# Reading an antibody interface, swap by swap

Our target is a glyoxalase/bleomycin resistance/dioxygenase family protein from Hamadaea. Its site is mostly loops, several carrying acidic side chains, beside a hydrophobic helical patch.

Here is the target: MFRDPFPIFLTDDITVMTAFYRDLLGFGETYRFPPSHEDEPEFVVLSLGGAQFGFGRAGSVPLHGRLRSLETGNRVEVCVYTDDVDEAVAMLRDHGTPVLFEPADQPWGERAAYVADPDGNPVLIVARI

And here is the starting antibody Fv: VH: EVQLVESGGGLVQPGGSLRLSCAASGFTVKFYRIHWVRQSPGKGLEWVARILHQYDSTRYADSVKGRFTISADTSKNTAYLQMNSLRAEDTAIYYCSRIPQIGTRAFDYWGQGTLVTVSS VL: DIQMTQSPILLSASVGDRVTITCRASQDIGSNLAWYQQRTNGSPRLLIYSASTLHSGVPSRFSGSRSGTDFTLTISSLQPEDIADYYCQQTFIFPRTFGAGTKVEIK

Structure prediction before any mutation:
């Protein structure tokens, strides 16, 4: 039996990625390896509202160094719900976050925008209309 | 429009200290990754350090860890490289450069460089 | 650390020649590779990023390609202003590392 699924993003800049999701998107850090703050961590887990995702260090020899990055194009994105997409995007823009697509109403009944995290991954900011 | 201007290079004895400045215009230093890269005849281009001031995040090459400190003053839109315990192998032209926020992690703008010579 | 092995060290060619410079990464870096030009007494200038994407303002005679861990910078018709040193750089992981450079000159 399987349990506790969550995605892991590979990055060479775990500290910066953690800070974006923790400080701007409100995730809580629940795990860090190694626990020392002197070195770039190998692995971090964040959670928000019972959901988890993590960051692993790209190019790590024991595990991640055997994986290669995909070519161009995004195959995975983060999706977060908010009460007001326009306010959330304005706050993120004020903190220097690139906006990839401005807030707009979508045919499926949601208002959505995209921002970029510090690695350039799309983050979907969404609310029901 | 985007400019980076290095200053503060000079001649210094081994074991000495020097502070380099990187004055930026056309963008806000706080929100961009700012790097120092040095160039010498023996080692070519060598990455030295990076700051992303927004998140108080710094990274250093192993060859300079513990001796160099990268920092920024957002009120002056300027990054700095404090170089302590200098060695002959630190002799190089020091460039500051940035990475754009999206699209690539390559260095899209470079300053003109400032020469550091470490010699007895 | 990822080693970037660049060849040739020196390339002599005539104006109008097709020029090819190669760079090999010591491990898979995907397309995370940039090419820079540095003229005498100048700073590096970004030519190509993501292995094959031409940076804004760079002449179309420059192109880049990738085959596995081998990367190529091509100048389709060498011009006098292309006399410079050329460097590759991996943009995949820290520390960022550069090739040793290729000097291009007119014979």
């Amino acid at each position: 039996m399987f349990r506790d699924p969550f995605p892991i993003f590979l990055t060479d800049d775990i500290t910066v990625m953690t800070a974006f999701y923790r400080d701007l998107l409100g995730f809580g850090e629940t795990y860090r390896f190694p626990p020392s703050h002197e070195d770039e961590p190998e692995f971090v887990v964040l959670s928000l509202g019972g959901a988890q995702f993590g960051f692993g260090r790209a190019g790590s020899v024991p595990l991640h160094g055997r994986l290669r990055s995909l070519e161009t194009g995004n195959r995975v994105e983060v999706c977060v719900y908010t009460d007001d997409v326009d306010e959330a995007v304005a706050m993120l823009r004020d903190h220097g976050t690139p906006v990839l697509f401005e807030p707009a109403d979508q045919p499926w009944g949601e208002r959505a925008a995209y921002v970029a995290d510090p690695d350039g991954n799309p983050v979907l900011i969404v609310a029901r209309i | 429009e985007v400019q980076l201007v290095e200053s503060g290079g000079g001649l210094v004895q081994p074991g000495g200290s020097l502070r380099l400045s990187c004055a930026a215009s056309g963008f806000t230093v706080k929100f961009y990754r700012i790097h120092w890269v040095r160039q010498s005849p023996g080692k070519g281009l060598e990455w030295v350090a990076r700051i992303l001031h927004q998140y108080d995040s710094t990274r250093y090459a192993d060859s300079v860890k513990g001796r160099f400190t990268i920092s920024a003053d957002t009120s002056k839109n300027t990054a700095y490289l404090q170089m302590n315990s200098l060695r002959a192998e630190d002799t190089a032209i020091y460039y500051c450069s940035r990475i754009p926020q999206i699209g690539t992690r390559a260095f899209d703008y470079w300053g003109q460089g400032t020469l550091v010579t470490v010699s007895s | 650390d990822i080693q970037m092995t660049q060849s040739p060290i020196l390339l002599s060619a005539s104006v109008g020649d097709r020029v090819t410079i190669t760079c090999r990464a010591s491990q898979d870096i995907g397309s995370n590779l940039a090419w820079y030009q540095q003229r005498t007494n100048g700073s590096p200038r970004l030519l190509i990023y993501s292995a094959s994407t031409l940076h804004s303002g760079v002449p179309s005679r420059f192109s880049g390609s990738r085959s596995g861990t081998d990367f190529t910078l091509t100048i389709s018709s060498l011009q006098p202003e292309d006399i410079a040193d050329y460097y590759c750089q991996q943009t995949f992981i820290f520390p960022r590392t550069f090739g040793a450079g290729t000097k291009v000159e007119i014979k």

Every structure and binding outcome you'll meet is computed rather than measured. Numbering runs sequentially along each chain, without an antibody scheme. I'll label antibody residues heavy or light, and call the best design so far the baseline.

At the start, heavy R33, R50 and R59 form salt bridges with target D13, while heavy R105 and light R96 pair with target D12. Heavy Y55 rests on the helical patch.

## Heavy R to E at position 33, I to P at position 102

We begin with swaps in heavy CDR1 and CDR3. So, this candidate versus the baseline: it is predicted to bind far more weakly.

Heavy R33 pairs with target D13 and hydrogen-bonds to the backbone of target P118, while heavy I102 lies against target P98. The candidate cannot be placed reliably. Charge repulsion or a proline-distorted loop could be responsible, and we keep neither swap.

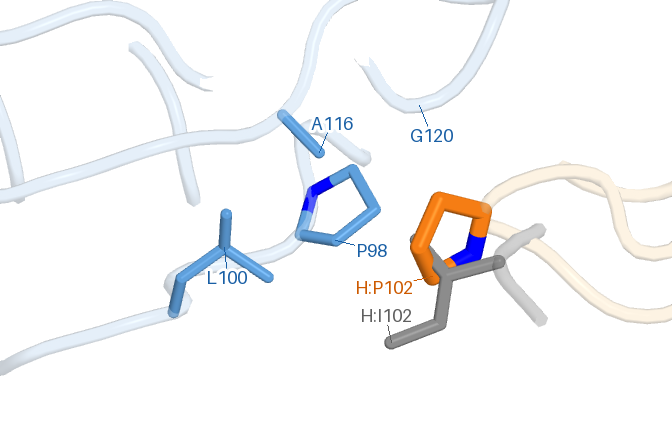
Heavy I to P at position 102, old side chain gray and new orange, with target P98, L100 and A116 in blue. The close-ups each come from a single predicted structure, whose polar contacts are dashed; the text goes by what most predictions agree on, which may be fewer bonds.

## Heavy L to F at position 52

With this swap in heavy CDR2, the antibody's predicted hold on the target tightens.

Both side chains contact target V16, but the larger ring may fill that hydrophobic space better. Heavy Y55 also gains contact with target P118, while light S31 loses its hydrogen bond to target E71. This becomes the baseline.

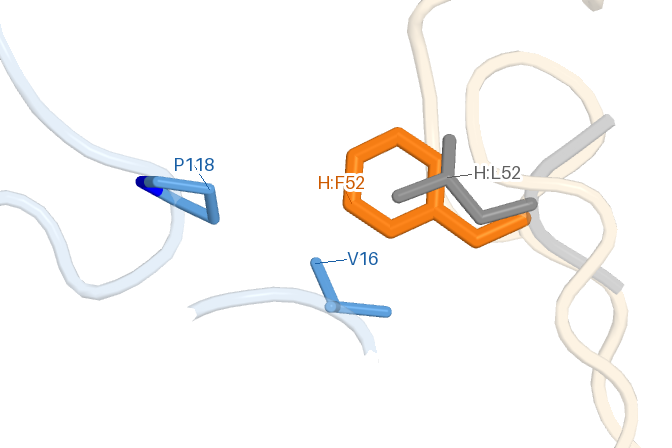
Heavy L to F at position 52, with target V16 and P118.

## Heavy R to D at position 105; light N to L at position 32, F to Y at position 94

Here's my read on this trio: probably a loss in predicted affinity.

Heavy R105 bridges to target D12 and D119; aspartate instead puts negative charge beside D12. Heavy R33 also loses a bridge to target D119. Light L32 only grazes target R68, and light Y94 keeps the packing against target D12. I suspect the charge reversal, though it isn't isolated. The baseline stays.

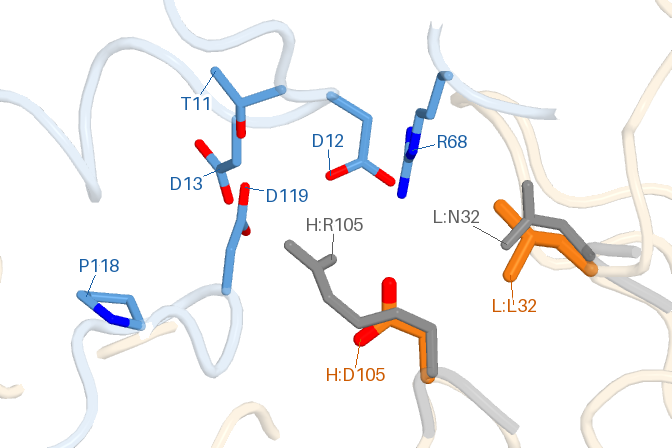
Heavy R to D at position 105 and light N to L at position 32, with target D12, R68 and D119.

## Heavy R to V at position 50, F to I at position 52, Y to G at position 55

Relative to the baseline, this reworked heavy CDR2 is expected to bind far worse.

No trustworthy pose emerges, so consider what's removed: an arginine paired with target D13, a ring on target V16, and a tyrosine covering target V16, A19, F20 and P118. Losing charge and hydrophobic bulk together is plausibly too much. We drop the candidate.

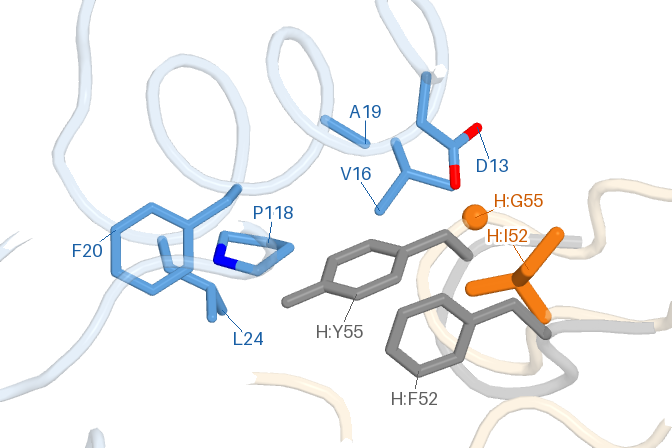
Heavy Y to G at position 55 and F to I at position 52, laid onto the baseline pose, with target V16, A19, F20 and P118.

## Heavy R to I at position 50, R to S at position 105; light F to L at position 94

Relative to the baseline, these swaps make the modelled interaction weaker.

Neither new heavy residue holds a steady contact, so their positions' bridges to target D12, D13 and D119 disappear. Light position 94 trades packing on target D12 for a backbone hydrogen bond, which apparently cannot compensate. Nothing carries forward.

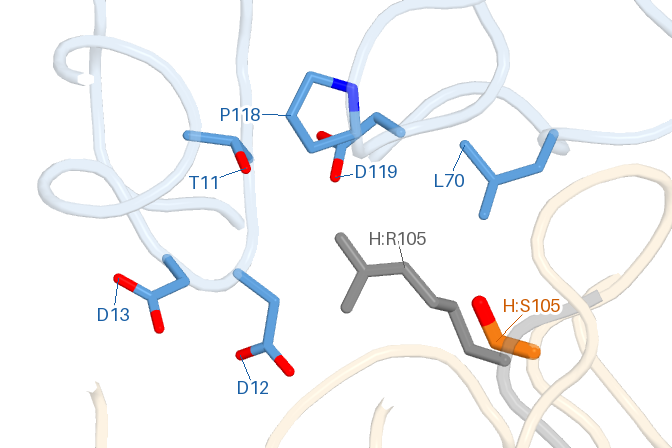
Heavy R to S at position 105, with target D12, D13 and D119.

## Heavy Q to N at position 54; light N to R at position 32

My annotation for this pair: predicted to enhance affinity.

The shorter heavy N54 keeps the hydrogen bond to the backbone of target H95. In light CDR1, R32 hydrogen-bonds to target S69, where asparagine has no lasting contact. That added reach may help, although both swaps arrive together and heavy R33 loses its bridge to target D119. Both enter the baseline.

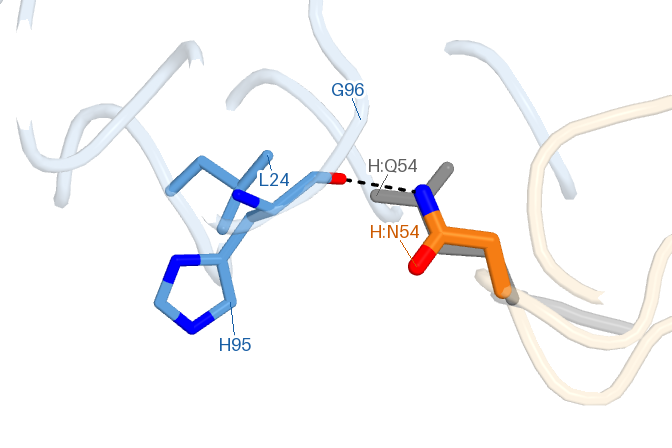
Heavy Q to N at position 54, with target L24, H95 and G96.

## Light F to Y at position 92

So, this light CDR3 candidate versus the baseline: they are predicted to bind about the same.

Either ring sits against target A58 and G59, and the added hydroxyl seems to offer little. We keep phenylalanine.

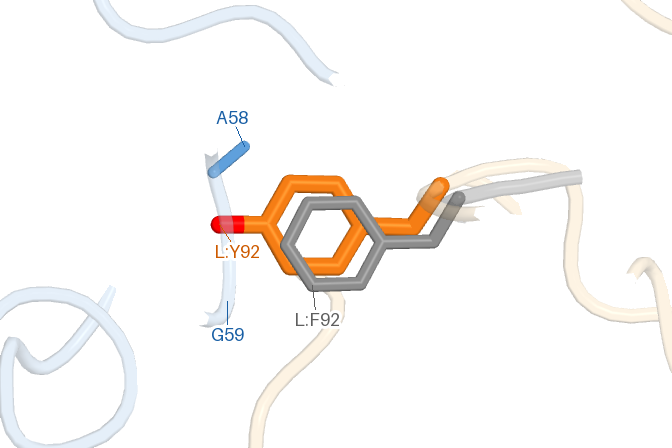
Light F to Y at position 92, with target A58 and G59.

## Heavy F to W at position 31, R to Y at position 50; light F to S at position 94

With these swaps, the computed hold on the target loosens.

Heavy W31 still covers target H95 and G96. Heavy Y50 replaces the salt bridge to target D13 with a hydrogen bond, and light S94 replaces packing on target D12 with hydrogen bonding.

Elsewhere, heavy R59 gains a bridge to target D12 as light R96 loses its own, and heavy I102 reaches target L100. Heavy R59 stops packing against target E40, and light R32 releases target S69. Neutral hydrogen bonds may be poor substitutes here, but much changes at once. The baseline stands.

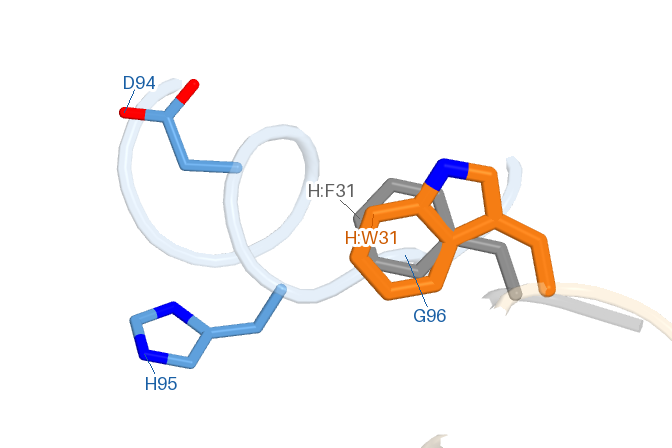
Heavy F to W at position 31, with target D94, H95 and G96.

## Heavy R to E at position 50

My read on this swap: the prediction points to a loss in affinity.

The salt bridge to target D13 becomes an encounter between negative charges, and heavy R59 loses its packing against target E40. This lone swap suggests a preference for positive charge, consistent with the candidates carrying valine, isoleucine or tyrosine here. Arginine stays.

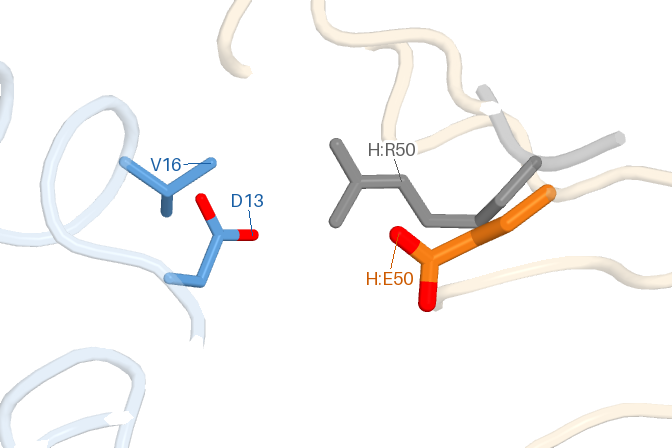
Heavy R to E at position 50, with target D13 and V16.

## Light I to T at position 29

Relative to the baseline, this light CDR1 candidate is expected to bind about the same.

Isoleucine only brushes target S69, and threonine makes no stable contact. Light R32 also loses its hydrogen bond to that serine, suggesting the bond alone is worth little. We retain isoleucine.

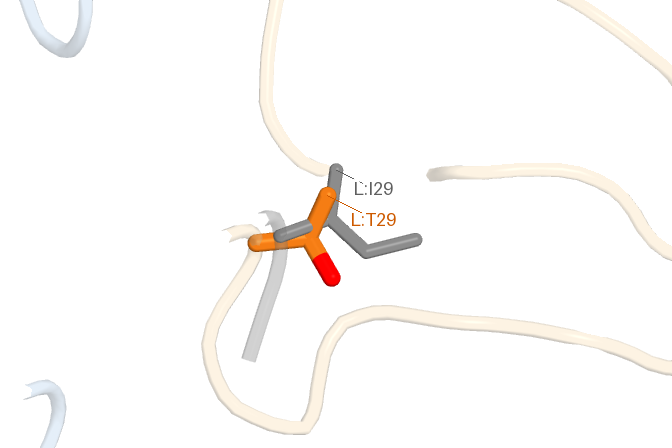
Light I to T at position 29, with no target residue close enough to draw.

## Light F to R at position 92, I to L at position 93

Relative to the baseline, this pair makes the modelled interaction neither clearly stronger nor weaker.

Light R92 exchanges packing on target A58 and G59 for glancing contacts with target D12, G59, L67 and S69. Light position 93 shifts from target D12 and A58 to A58 and G59, perhaps covering for the missing ring. Light R32 again loses its bond to target S69. We adopt neither swap.

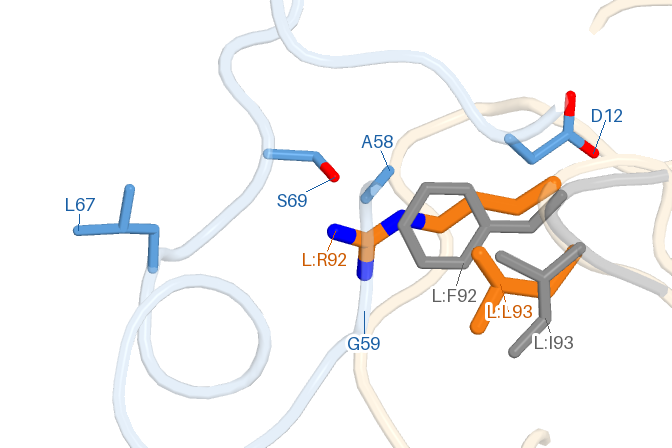
Light F to R at position 92 and I to L at position 93, with target D12, A58, G59, L67 and S69.

## Heavy N to Q at position 54; light R to S at position 32

My annotation here: predicted to reduce affinity.

Heavy Q54 preserves the bond to the backbone of target H95, while light S32 loses hold of target S69. That points toward the arginine's removal, but we've just seen its hydrogen bond vanish without penalty. The contacts don't fully explain this result, and the baseline is unchanged.

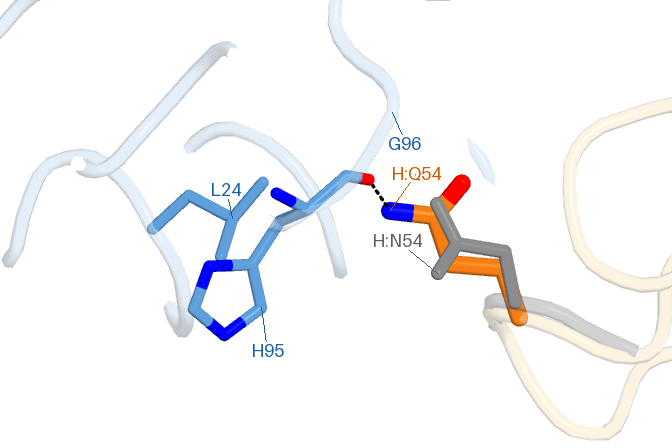
Heavy N to Q at position 54, with target L24, H95 and G96.

## Heavy N to Q at position 54, S to G at position 57, R to K at position 105

So, this candidate versus the baseline: it is predicted to bind tighter.

Heavy Q54 keeps the backbone bond to target H95 and adds packing against it. Heavy S57 skims target D13, T15 and V16; glycine skims only V16. In this baseline, heavy R105 pairs and packs with target D119 and bonds to the backbone of target P118, whereas lysine bridges both target D12 and D119. Heavy Y55 also reaches target L24.

Better charge pairing and closer packing could both contribute, so no single swap gets the credit. All three carry forward.

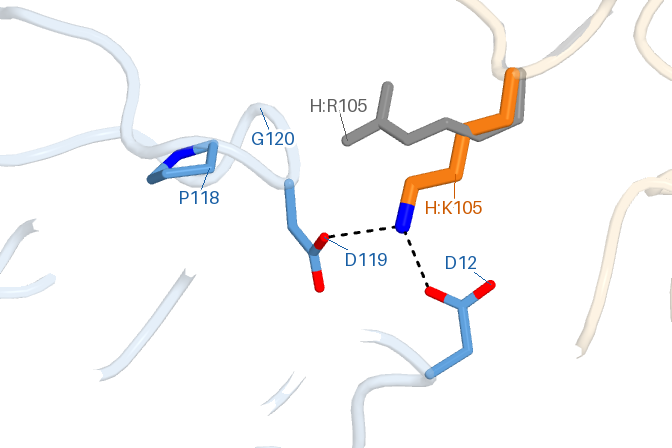
Heavy R to K at position 105, with target D12, P118 and D119.

## Heavy Y to E at position 55, R to I at position 59

With these heavy CDR2 swaps, the predicted hold loosens greatly.

Heavy Y55 covers target V16, A19, F20, L24 and P118. Heavy R59 bridges target D13 and E40 and bonds to the backbone of target D12. The candidate has no dependable pose, but putting charge against a hydrophobic patch while removing a partner for the acids is plausibly costly. We keep the baseline.

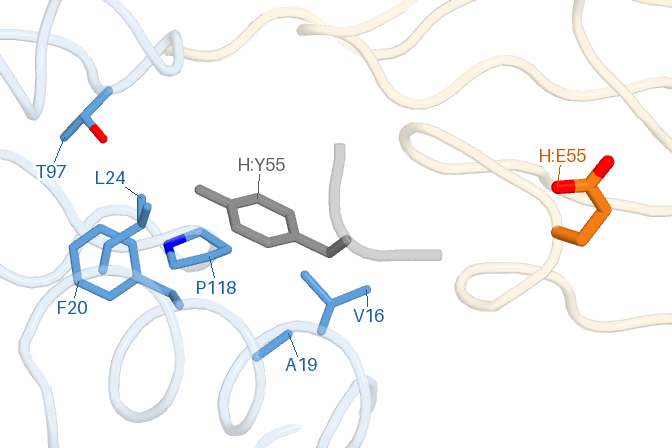
Heavy Y to E at position 55, laid onto the baseline pose, with target V16, A19, F20, L24 and P118.

## The resulting design and what the predictions favor

The best design carries heavy L to F at position 52, S to G at position 57 and R to K at position 105, plus light N to R at position 32. Heavy position 54 is back to glutamine. This antibody is predicted to bind far better than the start.

Here is its sequence: VH: EVQLVESGGGLVQPGGSLRLSCAASGFTVKFYRIHWVRQSPGKGLEWVARIFHQYDGTRYADSVKGRFTISADTSKNTAYLQMNSLRAEDTAIYYCSRIPQIGTKAFDYWGQGTLVTVSS VL: DIQMTQSPILLSASVGDRVTITCRASQDIGSRLAWYQQRTNGSPRLLIYSASTLHSGVPSRFSGSRSGTDFTLTISSLQPEDIADYYCQQTFIFPRTFGAGTKVEIK

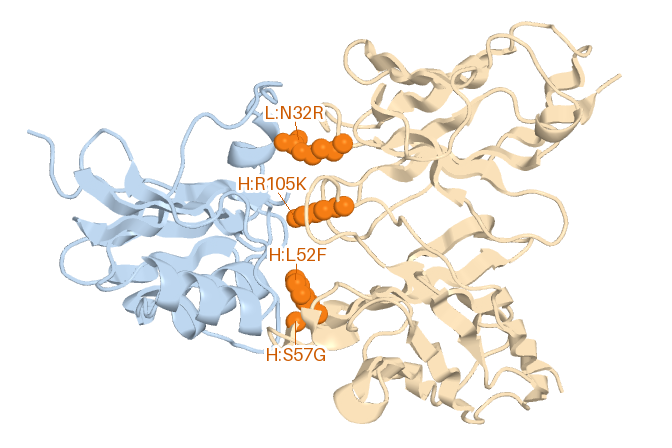
The whole final complex, target pale blue and antibody pale orange, with side chains that differ from the start as orange spheres.

What does this target want? The predictions favor positive side chains facing target D12, D13, E40 and D119, supplied by heavy R33, R50, R59 and K105 and light R96. They favor aromatic rings at heavy positions 52 and 55 over the hydrophobic patch around target V16. Either amide at heavy position 54 reaches the backbone of target H95, and arginine looks useful at light position 32, though it is never tested alone.

Light positions 29, 92 and 93 tolerate the swaps tried. What the predictions discourage is placing acids opposite the target's acids, stripping away their positive partners, or trading heavy Y55 for something tiny or charged, bearing in mind that most of this evidence comes from combined swaps.